The target was small ribosomal subunit protein eS24 from Methanococcus aeolicus.

Target sequence: MEIKITSDRANPLLHRREVKFIANYDGTTPSVNEIKMKITAMLNADKSLTIVDSICQEYGNTESLGYVKIYDDEKSMNLFEKKSVLEKNKIEEAETTEEDGE

Starting nanobody (VHH), numbered sequentially along the chain: QLQLQESGPGLVKPSETLSLTCTVSGGIGISSDIVYGWIRQPPGKGLEWIGHIDGSGTTDYEPSLENRVTISVDTSKNQFSLKLSSVTAADTAVYYCARADTNEDGEHRGQGTLVTVSS

Predicted starting complex, target first:
């Protein structure tokens, strides 16, 4: 899987970094955890403060458009992010971690 | 089109109160998802968050400034304001008002206004 950053903006009012990217992959669409690990490694960011907002598969099935938000701290993340989005991100990450961590 | 314009004095004496107003051409929304706030850039330094107020009136301030800062909103005038008391030379900066929607990327920021604290 290769990731190309298409936009990388600071939003100081919301204490977050807003990153848009293109993911190119063969076969199976990457998991949220795989995307978080790659993005955080590329940007030297904290995985626990990184929220995958959306992943949209492009026509042609080998490319996805993604949007992630990287918060400055847990307080800001919990304050500004929707609880449903936080919960979805926790569930998807936990499913991957439980499989690996057992 | 949404536009933000700062207004207020460019020179403030030490120990006095810095007072700025931001006029929002698109109006002030009442949603808790819309955040209005103030950011500053001291000379030669990066941007510093001062605080914000959401459409419901909930405020949050930078802890180091909390005792000196007040942000308020006047929806009838489509304005929100900053008051920073007991200023010193360290408060000299370009002050920006800004608006963000927590559900959208990016922020709308004014052009900025330089406020100098000097005797």

All structures and outcomes here came from a computer model, and none was measured in an experiment.

The first mutant, G106Q in the binder's CDR3, was disfavored by the calculation relative to the starting design, which remained the template (the best design so far). The backbone of G106 had formed hydrogen bonds with target strand residues N11 and E18. With glutamine, the model could not place the binder reliably. Glycine may have allowed a close approach or a backbone shape that a side chain hindered.

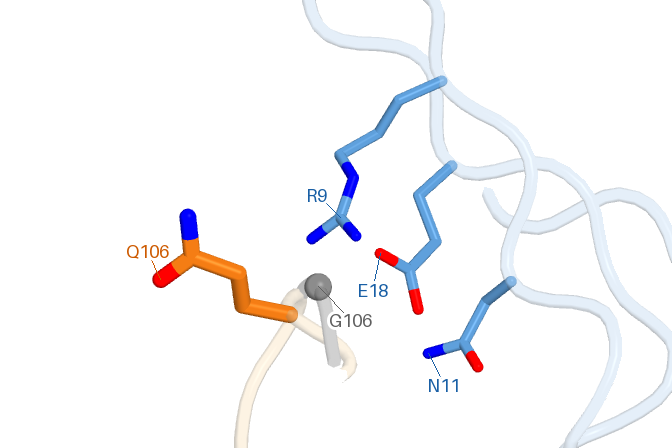
G106Q is shown with the old residue in gray, the new side chain in orange, and target R9, N11 and E18 in blue. Dashes in these pictures mark polar contacts in a single prediction; the text counts only contacts that most of the models share.

G37W, in CDR1, made the nanobody less likely to bind, by the model. G37 had only grazed target L13, and the mutant's position on the target was uncertain. A large ring might seem a good partner for leucine, but there was probably too little room for it here.

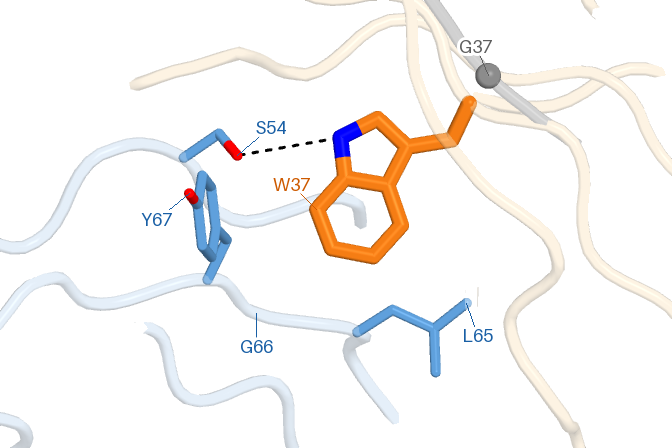
G37W is shown with target S54, L65, G66 and Y67, with the old binder laid onto the new pose.

With T102W in CDR3, the modelled interaction got weaker. T102 had rested against target L14 and F80 while its backbone hydrogen-bonded to target R16. No dependable arrangement emerged for the mutant, so crowding of this hydrophobic site by the much larger tryptophan was only an inference.

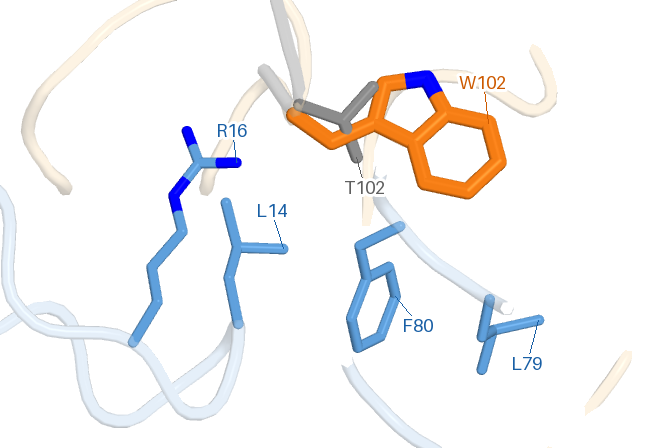
T102W is shown beside target L14, R16, L79 and F80.

D60Y, in CDR2, was predicted to be harmless but brought no gain, and the template was kept. D60 had formed a salt bridge with target K75, which a neutral tyrosine could not make. The ring's own contacts were uncertain, but the result suggested that the charge pair was dispensable.

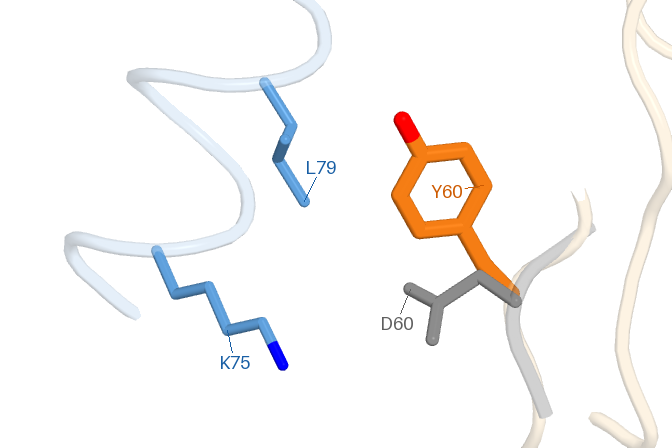
D60Y is shown near target K75 and L79.

The CDR3 mutation N103D left the prediction about where it was and was not adopted. N103 had lain against target K82, in a loop. Aspartate could in principle pair with that lysine, but the modelled complex was too uncertain to show whether it did.

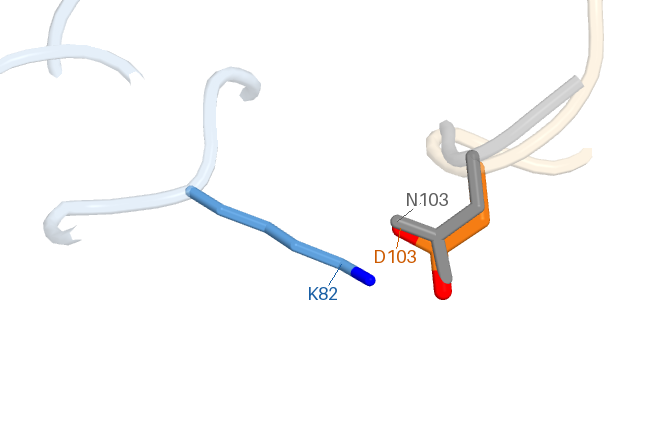
N103D is shown next to target K82.

D60G, in CDR2, was strongly favored by the calculation and became the template. The salt bridge to target K75 disappeared, and glycine made no consistent contact in its place. Binder I39 also lost its packing against target P12, as did binder A100 against target L13, so the contacts did not explain the gain. Since tyrosine had removed the same charge without benefit, glycine's small size or backbone freedom was the more plausible cause.

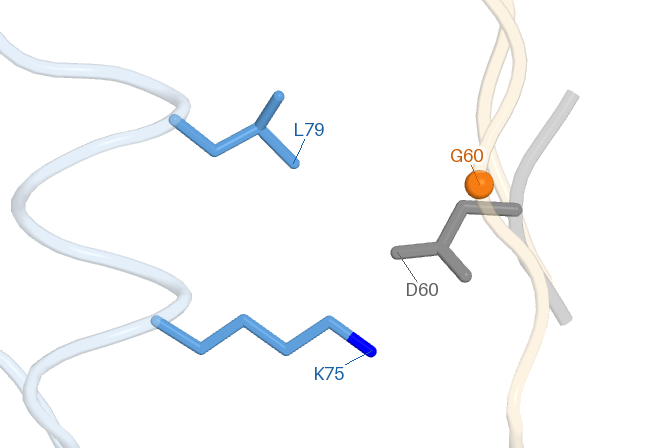
D60G is shown near target K75 and L79.

The next mutant combined H52M in CDR2 with A100H, E104V and E107S in CDR3, and it was far less likely to bind, by the model. In the template, H52 had packed against target F80 and A100 against target L14. The E104 backbone had hydrogen-bonded to target R16, and E107 had brushed target N11, P12 and L13. The mutant could not be placed with confidence. Losing the ring beside F80 or adding bulk beside L14 might have hurt, but no single mutation could be blamed, and all were discarded.

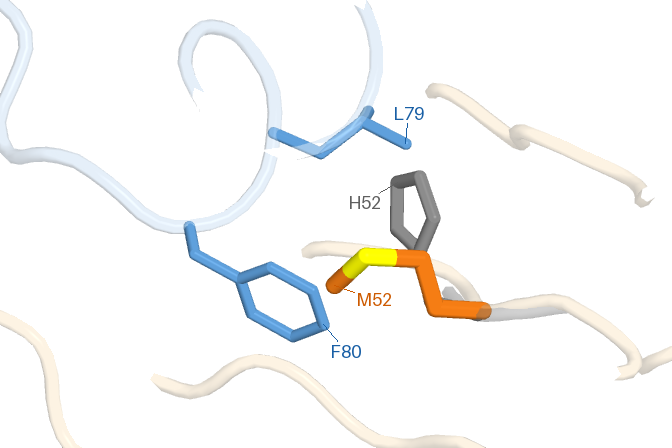
H52M is shown with target L79 and F80, with the old binder laid onto the new pose.

R99L, E104Q, D105M and E107F, all in CDR3, together made little difference to the calculation. L99 skimmed target L13 as arginine had, and Q104 kept the backbone hydrogen bond to target R16. M105 still packed against target E18, K20 and Y67, but it gave up aspartate's salt bridges to target R9 and K20 along with its like-charge encounter with E18. F107 settled onto target N11 and P12, which glutamate had only brushed.

Elsewhere, binder W49 gained a hydrogen bond to target H15, while binder T102 lost its packing with target L14 and binder N103 lost the hydrogen bond it had made to target K82 in this template. Gains and losses may have cancelled, and the set was not kept.

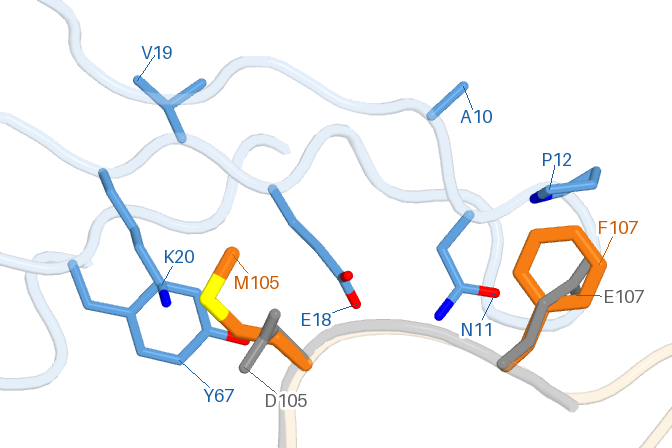
D105M and E107F are shown with target A10, N11, P12, E18, V19, K20 and Y67.

D105P, in CDR3, was predicted to be slightly helpful and joined D60G in the template. Proline kept the packing against target Y67 but lost the salt bridges to target R9 and K20 and the packing against target E18 and K20. Binder I39 gained contact with target L13, and binder N103 lost its hydrogen bond to target K82. Relief of repulsion from E18 may have offset the lost charge pairs. Methionine had offered that relief without a net gain, though among other mutations, so proline may also have helped by stiffening the loop.

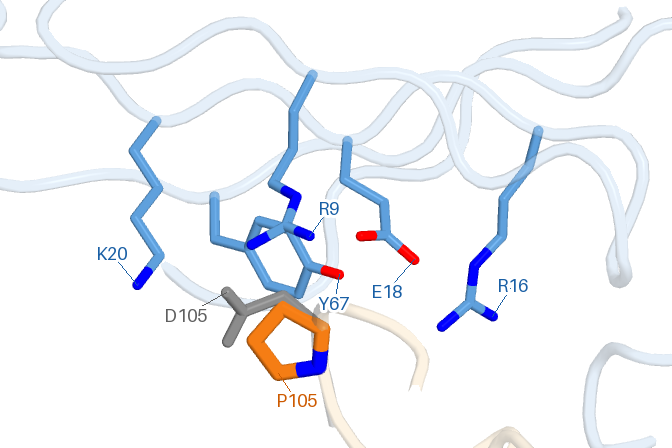
D105P is shown with target R9, R16, E18, K20 and Y67.

After T102V in CDR3, the modelled interaction was essentially unchanged, and threonine stayed. Valine, which has nearly the same shape, preserved the packing against target L14 and F80 and the backbone hydrogen bond to target R16. Binder N103 regained its bond to target K82, while binder I39 lost its packing with target L13. Taken with T102W, this suggested that compact size mattered more here than the hydroxyl group.

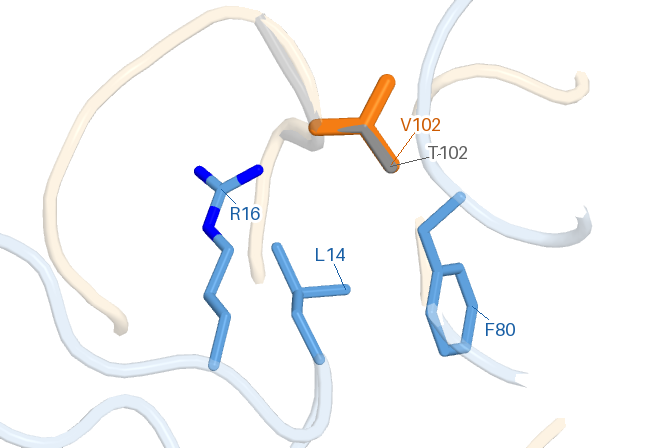
T102V is shown beside target L14, R16 and F80.

G29D and S32P in CDR1, combined with D54N and S56G in CDR2, were neither favored nor disfavored by the calculation. None of these positions held a lasting contact with the target before or after, which fitted the neutral result. Binder I39 lost its packing against target L13 with no evident net cost. The template stayed as it was.

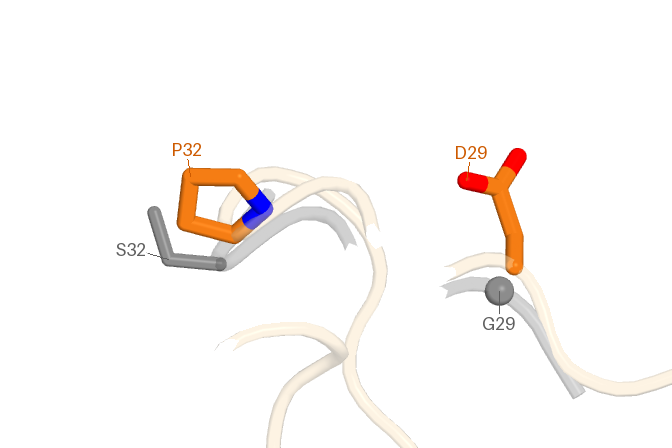
G29D and S32P are shown, with no target residue close enough to be drawn.

With S31D and S32P in CDR1, D54N in CDR2 and E107L in CDR3, the modelled interaction got stronger, and all four mutations entered the template. Binder positions 31, 32 and 54 still had no regular partner on the target. L107 touched target N11, P12 and L13 as lightly as glutamate had, and binder I39 lost its packing with L13, so the contacts offered no clear explanation. S32P and D54N had also been in the preceding neutral set, which pointed tentatively to S31D or E107L. Leucine may have suited the nonpolar P12 and L13 better than a charged group did, but its effect was not isolated.

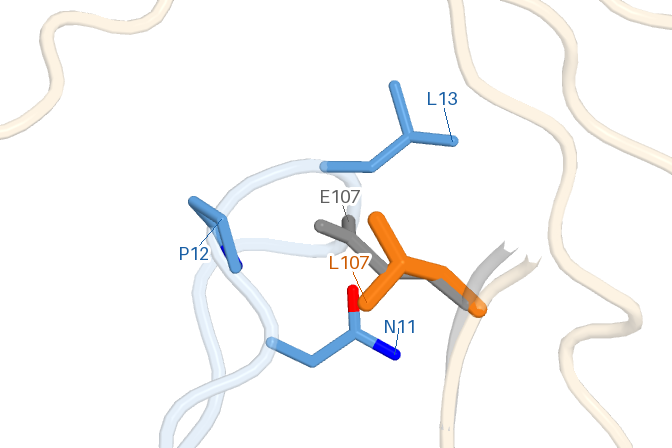
E107L is shown beside target N11, P12 and L13.

S56G alone, in CDR2, was predicted to be harmless, with no advantage over the template, and was not retained. Neither serine nor glycine engaged the target consistently. Binder P105 picked up packing against target K20, and binder L107 against target N11, so added contacts did not necessarily mean a better prediction.

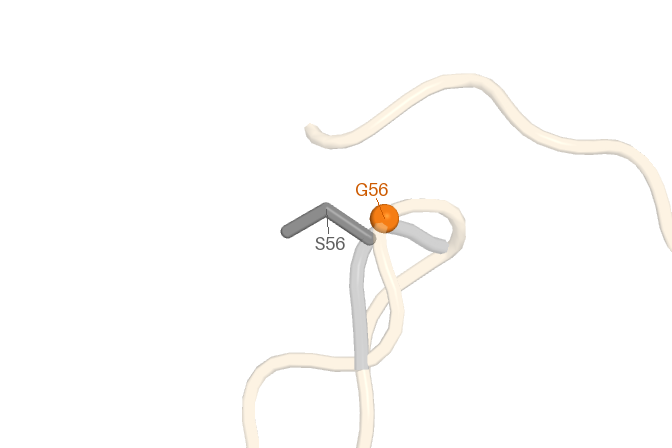
S56G is shown, with no target residue near enough to appear.

A mutant carrying G29D and D31S in CDR1, T58N in CDR2 and L107E in CDR3 was disfavored by the calculation and set aside. Binder positions 29, 31 and 58 had no persistent target contact in either form, and position 107 stayed at the edge of target N11, P12 and L13. The decline came even though binder I39 regained packing with target L13 and binder N103 its hydrogen bond to target K82. This set reversed S31D and E107L, supporting the idea that at least one had been useful, although G29D or T58N could also have contributed.

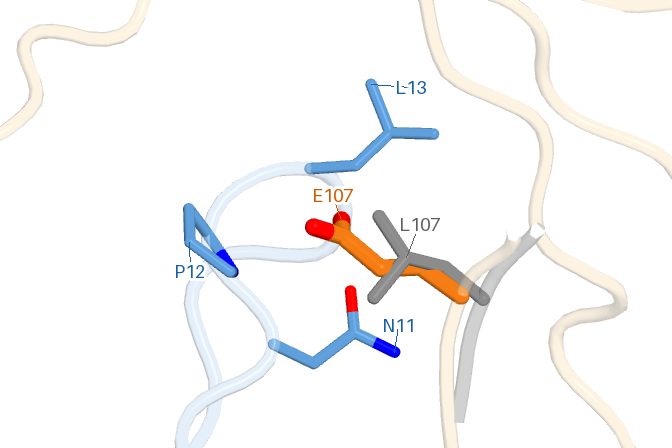
L107E is shown beside target N11, P12 and L13.

G106Y, in CDR3, was predicted to be harmful, so glycine was kept. Tyrosine retained the backbone hydrogen bond to target E18, added hydrogen bonds to target S7 and K20, and lay against target R9 and K20. Binder N103, P105 and L107 also gained packing with target K82, K20 and N11, respectively. However, the backbone hydrogen bond from position 106 to N11 was lost. Since glutamine had also been disfavored, glycine's close backbone fit probably mattered more than the contacts these side chains could add.

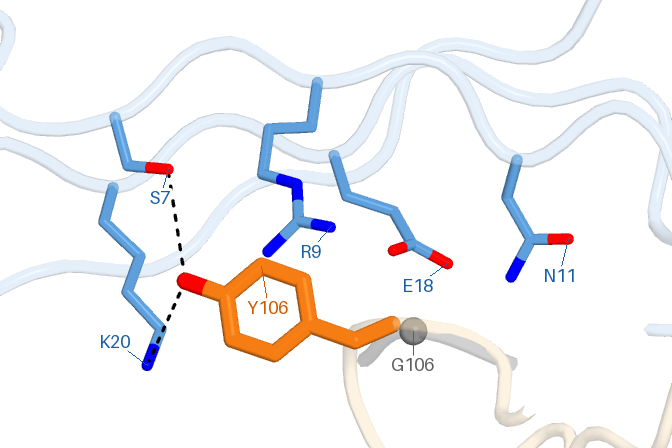
G106Y is shown with target S7, R9, N11, E18 and K20.

The best design overall carried S31D, S32P, D54N, D60G, D105P and E107L. By the model it was far more likely to bind than the starting nanobody, and its interface was predicted with moderate confidence.

Final sequence: QLQLQESGPGLVKPSETLSLTCTVSGGIGIDPDIVYGWIRQPPGKGLEWIGHINGSGTTGYEPSLENRVTISVDTSKNQFSLKLSSVTAADTAVYYCARADTNEPGLHRGQGTLVTVSS

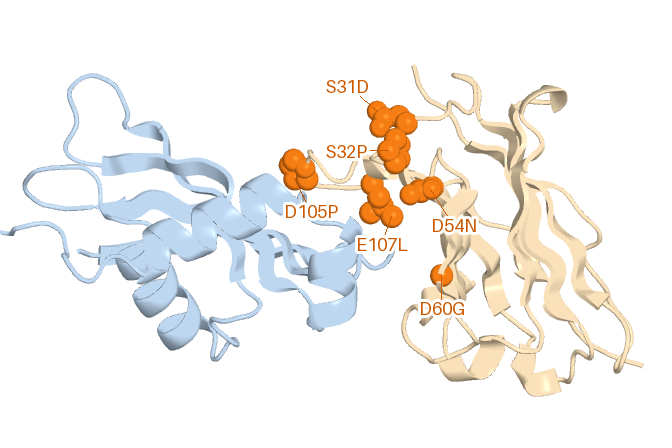
The whole final complex is shown with the target in pale blue, the binder in pale orange and the side chains that differ from the start as orange spheres.

The predictions favored a binder that covered the target's hydrophobic P12, L13 and L14 loop and the helix residue F80 with nonpolar or aromatic side chains. In the final model, binder V35 met L13, L14 and F80, binder A100 met L14, and binder H52 met F80. From the framework, I39 lay against target P12 and W49 against target L13 and H15. CDR3 supplied backbone hydrogen bonds from T102 and E104 to target R16, and from G106 to target N11 and E18. Binder P105 rested on target Y67, and binder D33 formed a salt bridge with target K82, though D33 was never varied.

On the binder, the calculation preferred glycine at 60 and 106, a compact threonine or valine at 102 and, slightly, proline at 105. Aspartate at 31 and leucine at 107 were favored only as part of a group, and the salt bridges from 60 and 105 appeared expendable. The predictions argued against bulky residues at 37, 102 and 106, and against the combination of H52M, A100H, E104V and E107S.